# A nanobody interface on a bacterial GrpB domain

The starting design was a 122-residue nanobody directed against a bacterial GrpB domain, a predicted nucleotidyltransferase of the UPF0157 family. All structures and binding effects described here were computed rather than measured.

Target sequence: MSEAPHSSLETGLIGGIEKREIKIVPWRSEWRDMFHHHAERVQAALGPTLEGIEHIGSTSVAGLAAKPIIDILAIVQDPSREDRYLTALQAAGYELRVREPAFDEHRMFRTPERDVHIHVFPLDSAECRRYLLFRDYLRNCPETRDRYANLKRELSLKDWEDMNAYAEAKTAFIEQVIRQARQKDAPPS

Starting nanobody: QVQLVETGGGLVQAGGSLRLSCAASGNIDSIFFMGWYRQAPGKQRELVAAISKGGTTNYADSVQGRFTISRDNAKNAVYLQMNSLTPEDTAVYFCNAGDGYYRRLDDRYPYWGQGTQVTVSS

A model of the two together, with the target as the first chain:
Amino acid sequence: MSEAPHSSLETGLIGGIEKREIKIVPWRSEWRDMFHHHAERVQAALGPTLEGIEHIGSTSVAGLAAKPIIDILAIVQDPSREDRYLTALQAAGYELRVREPAFDEHRMFRTPERDVHIHVFPLDSAECRRYLLFRDYLRNCPETRDRYANLKRELSLKDWEDMNAYAEAKTAFIEQVIRQARQKDAPPS
Amino acid sequence: QVQLVETGGGLVQAGGSLRLSCAASGNIDSIFFMGWYRQAPGKQRELVAAISKGGTTNYADSVQGRFTISRDNAKNAVYLQMNSLTPEDTAVYFCNAGDGYYRRLDDRYPYWGQGTQVTVSS
């Protein structure tokens, strides 16, 4: 499951619900190397179809304890045009796991090892802006970063029915941080 | 903080060539992608070419086959070889560096040079 913010339940699962043990570990610089390796692969696979690429989620925030799952944002013009990227990502070794047309045409691809998630969104996605706003706030606010780490540890001690329920339990915290981030960036009234 | 210094712009006849250079200094650990953007008068800044630390390249369609981006990781420098130039290539060219890239301008992680003018006369 992604450490990146998501505003609703993940109902577009392909291959059914999976139960995984949630383990929060200290931040590791090797996560940056993993992002670089997979970003290379995605860039090579998609070429000009790739409109943008970024490291997102908890592994993109230095010092943030997290699940060891790399989240990558891959921007394409129109994610509903799967013919433009699906075969290329599959040939590069990624499996389509999530299809969510109702959430900015989101698609999520995953490595067979389940340690990398590629999130496909369109160019002007509000969901993309939420991922980046949350990441950037945590990068600049160690106190909030550490509170998020503690929340994730507390939730990881519970026996969740599926990983979507875990992500939803984090939603209130994520929404609060996004509201705070928008207030800091808003022009004075 | 990352500083980017561009060199190599100038005036050239159509069909000619130029080579742009950009050197990065400062906190270079935050640099995975380096690239060149350009802005013609009255137009938005657009990606020309990007290259990752591992050497993977992306080019704008309008320059594919004519321009070559390359990178020297030991010098933290990126180069743009521009061949078969046309008046449509006239623009200010900006070096960019960051952890990600966008084909269109994005103000996230922008380390930008001051720009270097390229003018292609007919």

Residues are numbered sequentially along each chain, without an antibody numbering scheme. The nanobody straddled a target helix and a neighbouring strand. Its CDR1 residues F32 and F33 lay against the helix, while S52, G54 and T56 of CDR2 hydrogen-bonded to target E40. In CDR3, Y101 and R103 formed backbone hydrogen bonds with target strand residues I53 and E51, and Y102 and R108 engaged target E54. Each mutant was built from, and compared with, the best design so far.

## CDR2 and the charged residues of CDR3

S52→G + G100→P was predicted to impair binding severely. The mutant could not be placed reliably on the target. Glycine removed the CDR2 hydroxyl that bonded to target E40, and proline may have distorted CDR3 at a position that had only grazed target I53.

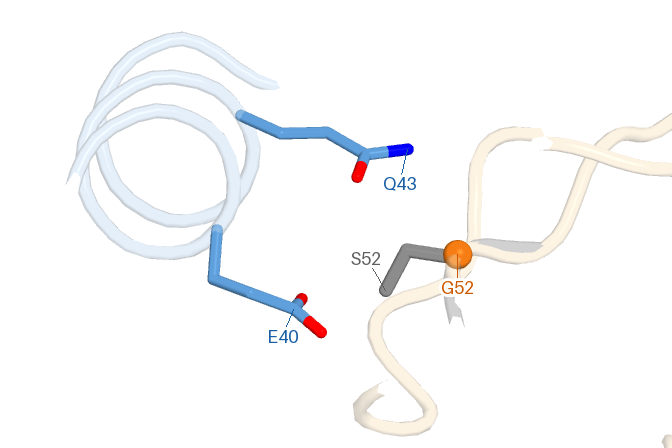
S52→G overlaid on the earlier pose near target E40 and Q43, with the old side chain gray, the new one orange and target residues blue. In every panel, a dashed line is a polar contact in that particular model; only those that persist from model to model count as bonds in the text.

For F33→L + R108→Q, the prediction was impaired binding. The smaller leucine hardly reached target Q43 and I53, against which the ring had rested. Neutral glutamine lost the arginine's salt bridges to target E54 and D136, and binder Y102 lost its hydrogen bond to E54. Either substitution could account for the decline.

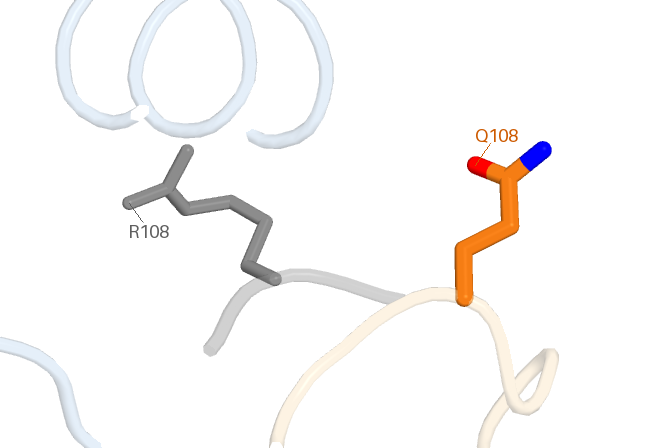
R108→Q, with the old binder overlaid on the new pose and no target residue near enough to draw.

T56→I + R104→K left predicted binding essentially unchanged. Isoleucine traded the threonine's hydrogen bond to target E40 for nonpolar contact, and its backbone bonded to target Q43. Lysine lay against target L123 as arginine had. The starting design was retained.

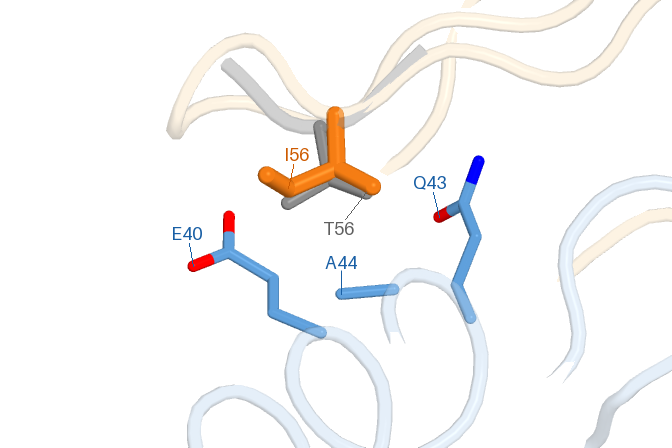
T56→I beside target E40, Q43 and A44.

S52→D + R104→T was predicted to impair binding. No dependable pose emerged. Aspartate put a negative charge where serine had bonded to target E40, making repulsion plausible, while threonine shortened the side chain that had reached target L123.

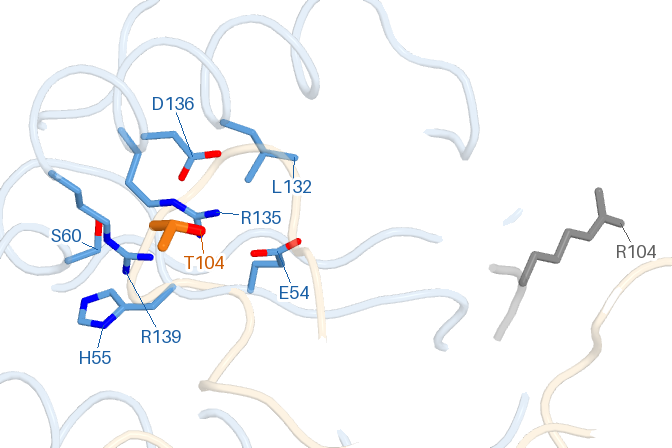
R104→T overlaid on the earlier pose, with target E54, L132, R135 and D136 among the residues drawn.

A severe impairment of binding was predicted for D99→Y + R108→V. Its placement was uncertain. Tyrosine added bulk where aspartate had only brushed target F35, H55 and R139, and valine could not reproduce the arginine's salt bridges.

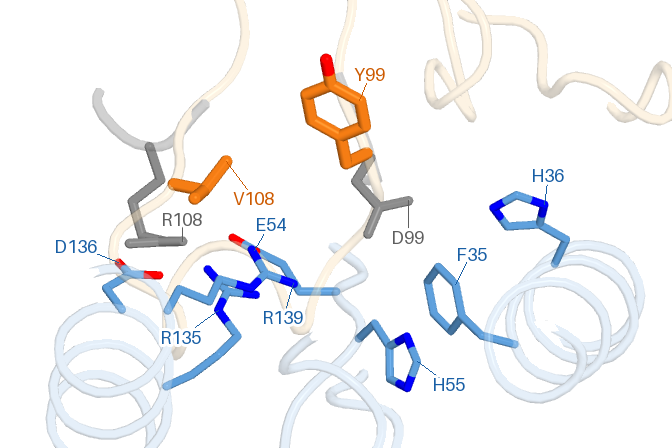
D99→Y + R108→V overlaid on the earlier pose near target F35, E54, H55, D136 and R139.

## The strand pairing and its surroundings

Y101→G + R103→F was predicted to impair binding greatly. Both substitutions fell on residues paired with the target strand, and the complex could not be modelled with confidence. Glycine can still form backbone hydrogen bonds, but its flexibility, and the loss of the ring against target Q43 and I53, may have loosened the pairing.

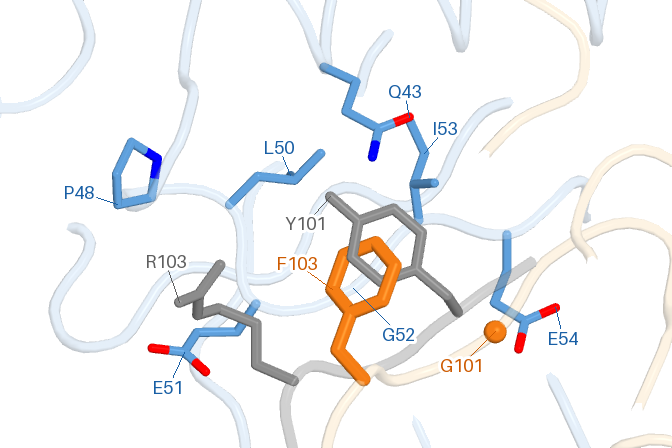
Y101→G + R103→F beside target Q43, E51, G52 and I53.

With F32→N + Y101→L, predicted binding was again heavily impaired. No reliable arrangement was found. Polar asparagine replaced a ring lying across target H36, A39 and E40, and leucine replaced the ring beside target Q43 and I53, so nonpolar contact may have suffered at both sites.

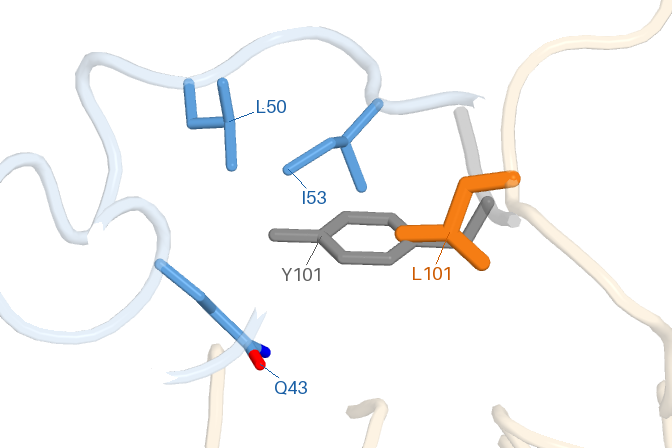
Y101→L overlaid on the earlier pose near target Q43, L50 and I53.

S52→R + D99→L was also predicted to impair binding severely. The mutant had no well-defined pose. Although arginine complements the charge of target E40, it may have been too large for the serine's place against the helix. Leucine also removed an acid near target R139.

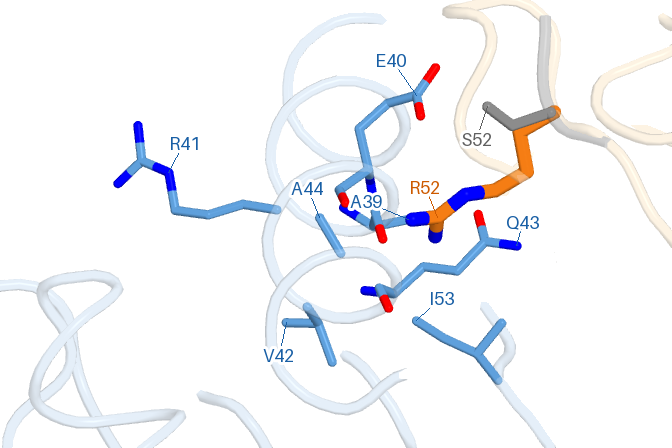
S52→R overlaid on the earlier pose near target A39, E40, Q43 and A44.

The computed effect of R103→E + R108→K was a large impairment of binding. The pose was unresolved. Glutamate reversed the charge of a residue that had lain against acidic target E51, and lysine, though positive, may not have bridged target E54 and D136 as arginine had.

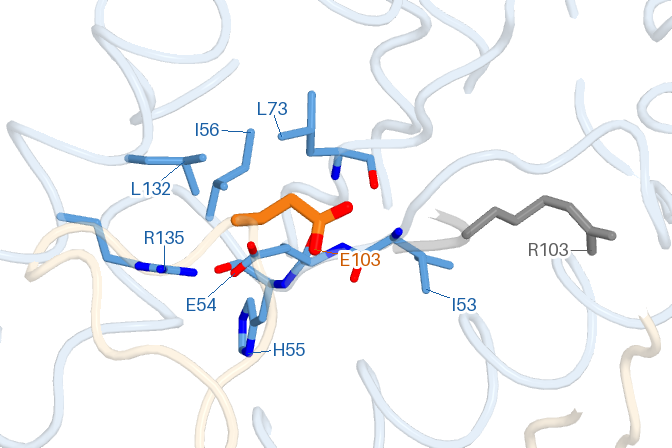
R103→E overlaid on the earlier pose, with target I53, E54, H55 and R135 among the residues drawn.

## The aromatic contacts and their neighbours

F32→L + Y101→F was predicted to improve binding. Leucine kept contact with target H36 and E40 while giving up A39. Phenylalanine preserved the tyrosine's contacts, including the backbone bond to target I53, and added target L50, suggesting that a ring without a hydroxyl suited this partly nonpolar site. Elsewhere, binder S30 and D99 gained contact with target R32 and F35, respectively, and binder T56 lost its bond to E40. The credit could not be divided, and both substitutions were carried forward.

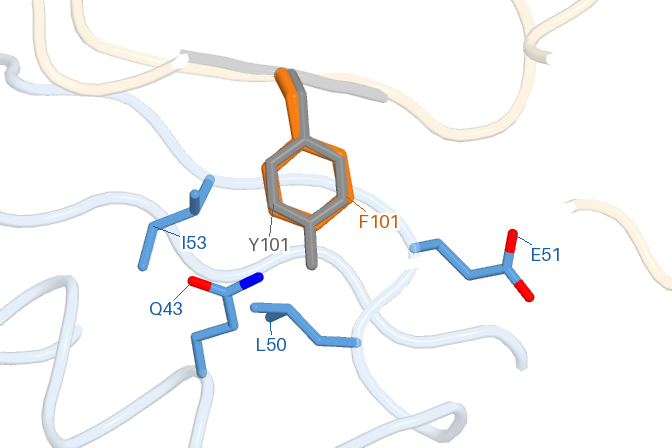
Y101→F beside target Q43, L50, E51 and I53.

Predicted binding improved with D99→E + Y102→W. In the preceding design, D99 had touched target F35 and formed a salt bridge with R139, but lay near the like charge of E54. The longer glutamate kept the bridge without that close approach. Tryptophan retained the tyrosine's contact with target G52 and hydrogen bond to E54, and its larger ring reached I75. These changes plausibly outweighed the lost packing between binder F101 and target I53, and this mutant became the best design so far.

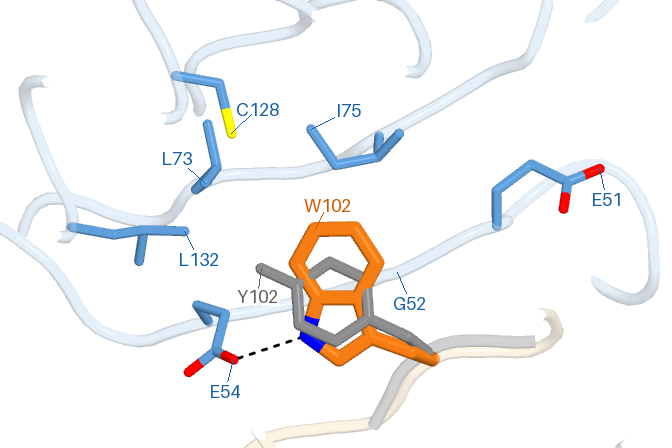
Y102→W beside target G52, E54, L73 and I75.

G55→P + R103→Y was predicted to impair binding sharply. The contacts explained little: tyrosine kept the arginine's packing and backbone bond with target E51, and proline lost only a marginal contact with target E40. Strain in CDR2 or the loss of positive charge near E51 remained possible causes.

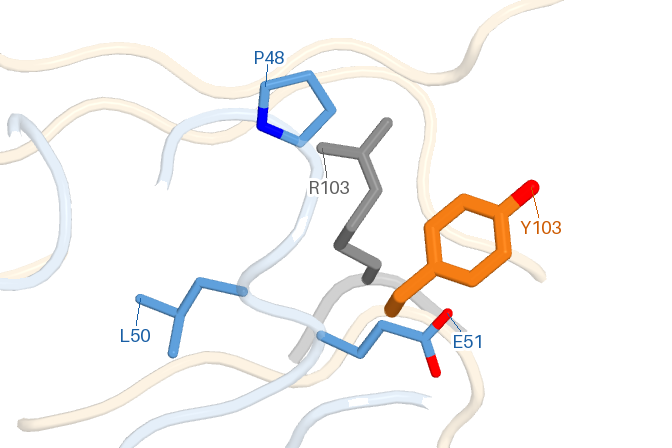
R103→Y beside target P48, L50 and E51.

## The rim of the interface

S30→P + K53→Y impaired binding in the prediction. Both positions touched the target helix only lightly, before and after. Binder E99, however, exchanged its salt bridge with target R139 for a hydrogen bond to H36, so the cost may have been indirect.

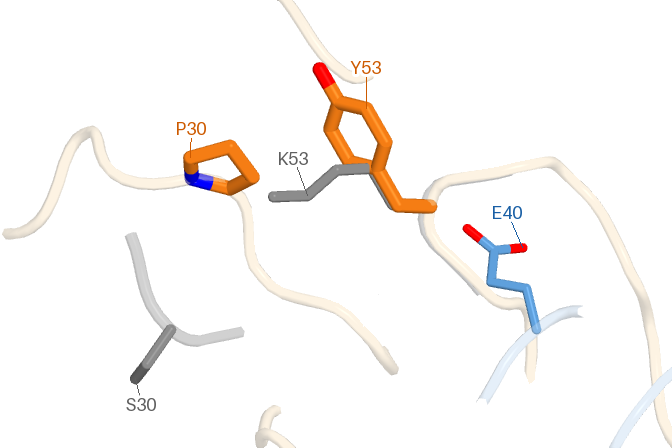
S30→P + K53→Y near target E40, with the old binder overlaid on the new pose.

Binding was predicted to be impaired by T56→N + W102→P. Asparagine gained a backbone bond to target Q43 but lost the threonine's contact with A44. Proline gave up the tryptophan's packing along target G52, E54 and I75 and its hydrogen bond to E54, probably the larger loss.

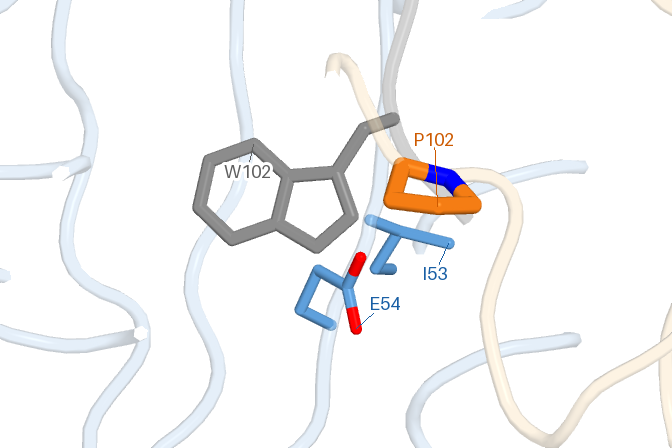
W102→P near target I53 and E54, with the old binder overlaid on the new pose.

D29→E + E99→F was predicted to impair binding severely. The model offered no trustworthy pose. D29 had merely skimmed target R32 and H36, whereas phenylalanine removed the acid paired with target R139. This was the likelier cause, consistent with the earlier mutants carrying tyrosine or leucine at position 99.

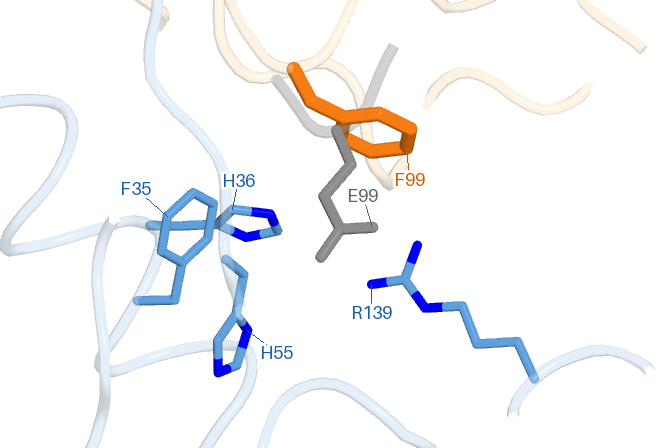
E99→F beside target F35, H36, H55 and R139.

For T56→V + D106→P, improved binding was predicted. Valine, similar in shape to threonine but nonpolar, kept contact with target Q43 and A44 and added E40. Position 106 made no lasting target contact in either form, but proline may have stiffened CDR3, where binder L105 now met target L123. Since the earlier mutant carrying I56 had made little difference, nonpolar character at 56 might not explain the gain alone. Both substitutions were kept.

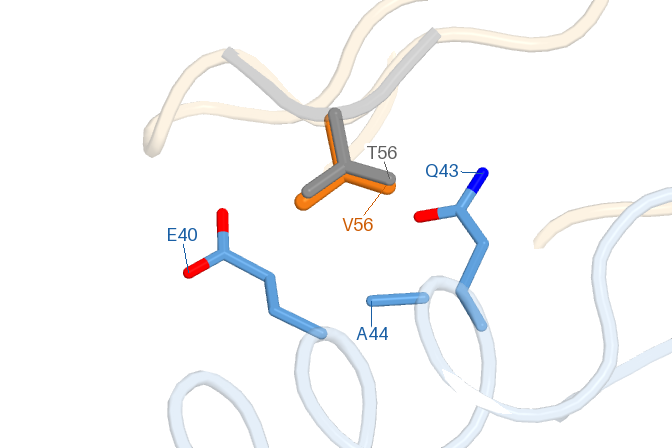
T56→V beside target E40, Q43 and A44.

## What the target asks of a binder

The best design overall carried F32→L, T56→V, D99→E, Y101→F, Y102→W and D106→P. It had a confidently modelled interface and was predicted to bind far better than the starting design.

Final nanobody: QVQLVETGGGLVQAGGSLRLSCAASGNIDSILFMGWYRQAPGKQRELVAAISKGGVTNYADSVQGRFTISRDNAKNAVYLQMNSLTPEDTAVYFCNAGEGFWRRLPDRYPYWGQGTQVTVSS

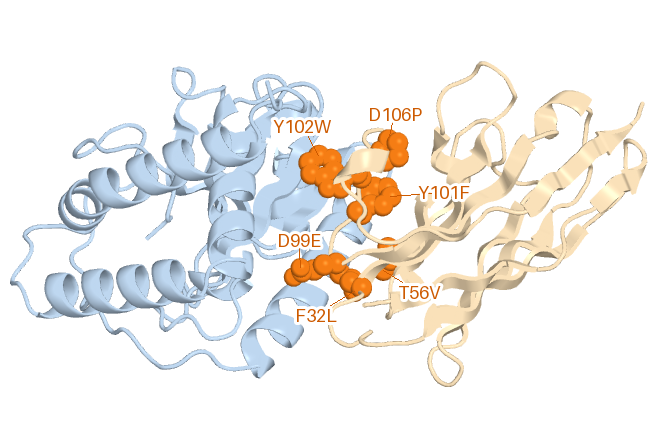
The final complex, with the target pale blue, the binder pale orange and side chains that differ from the start shown as orange spheres.

Because substitutions came in pairs, preferences at single positions remain inferences. Against the target helix, the predictions favoured nonpolar side chains at binder L32, F33 and V56, with small, polar S52 and the G54 backbone bonding to target E40. Along the strand, they favoured backbone pairing through F101 and R103, a large aromatic hydrogen-bond donor at 102 spanning target G52, E54 and I75, and positive charge near target E51, which formed a salt bridge with binder R104 in the final model. An acid at binder 99 suited target R139, and proline was accommodated at 106.

The predictions argued against glycine or charged residues at binder 52, nonpolar or aromatic residues at 99, and loss of the rings at 33, 101 or 102. Every mutant replacing R103 or R108 also fared worse, although R108 was not among the final contacts.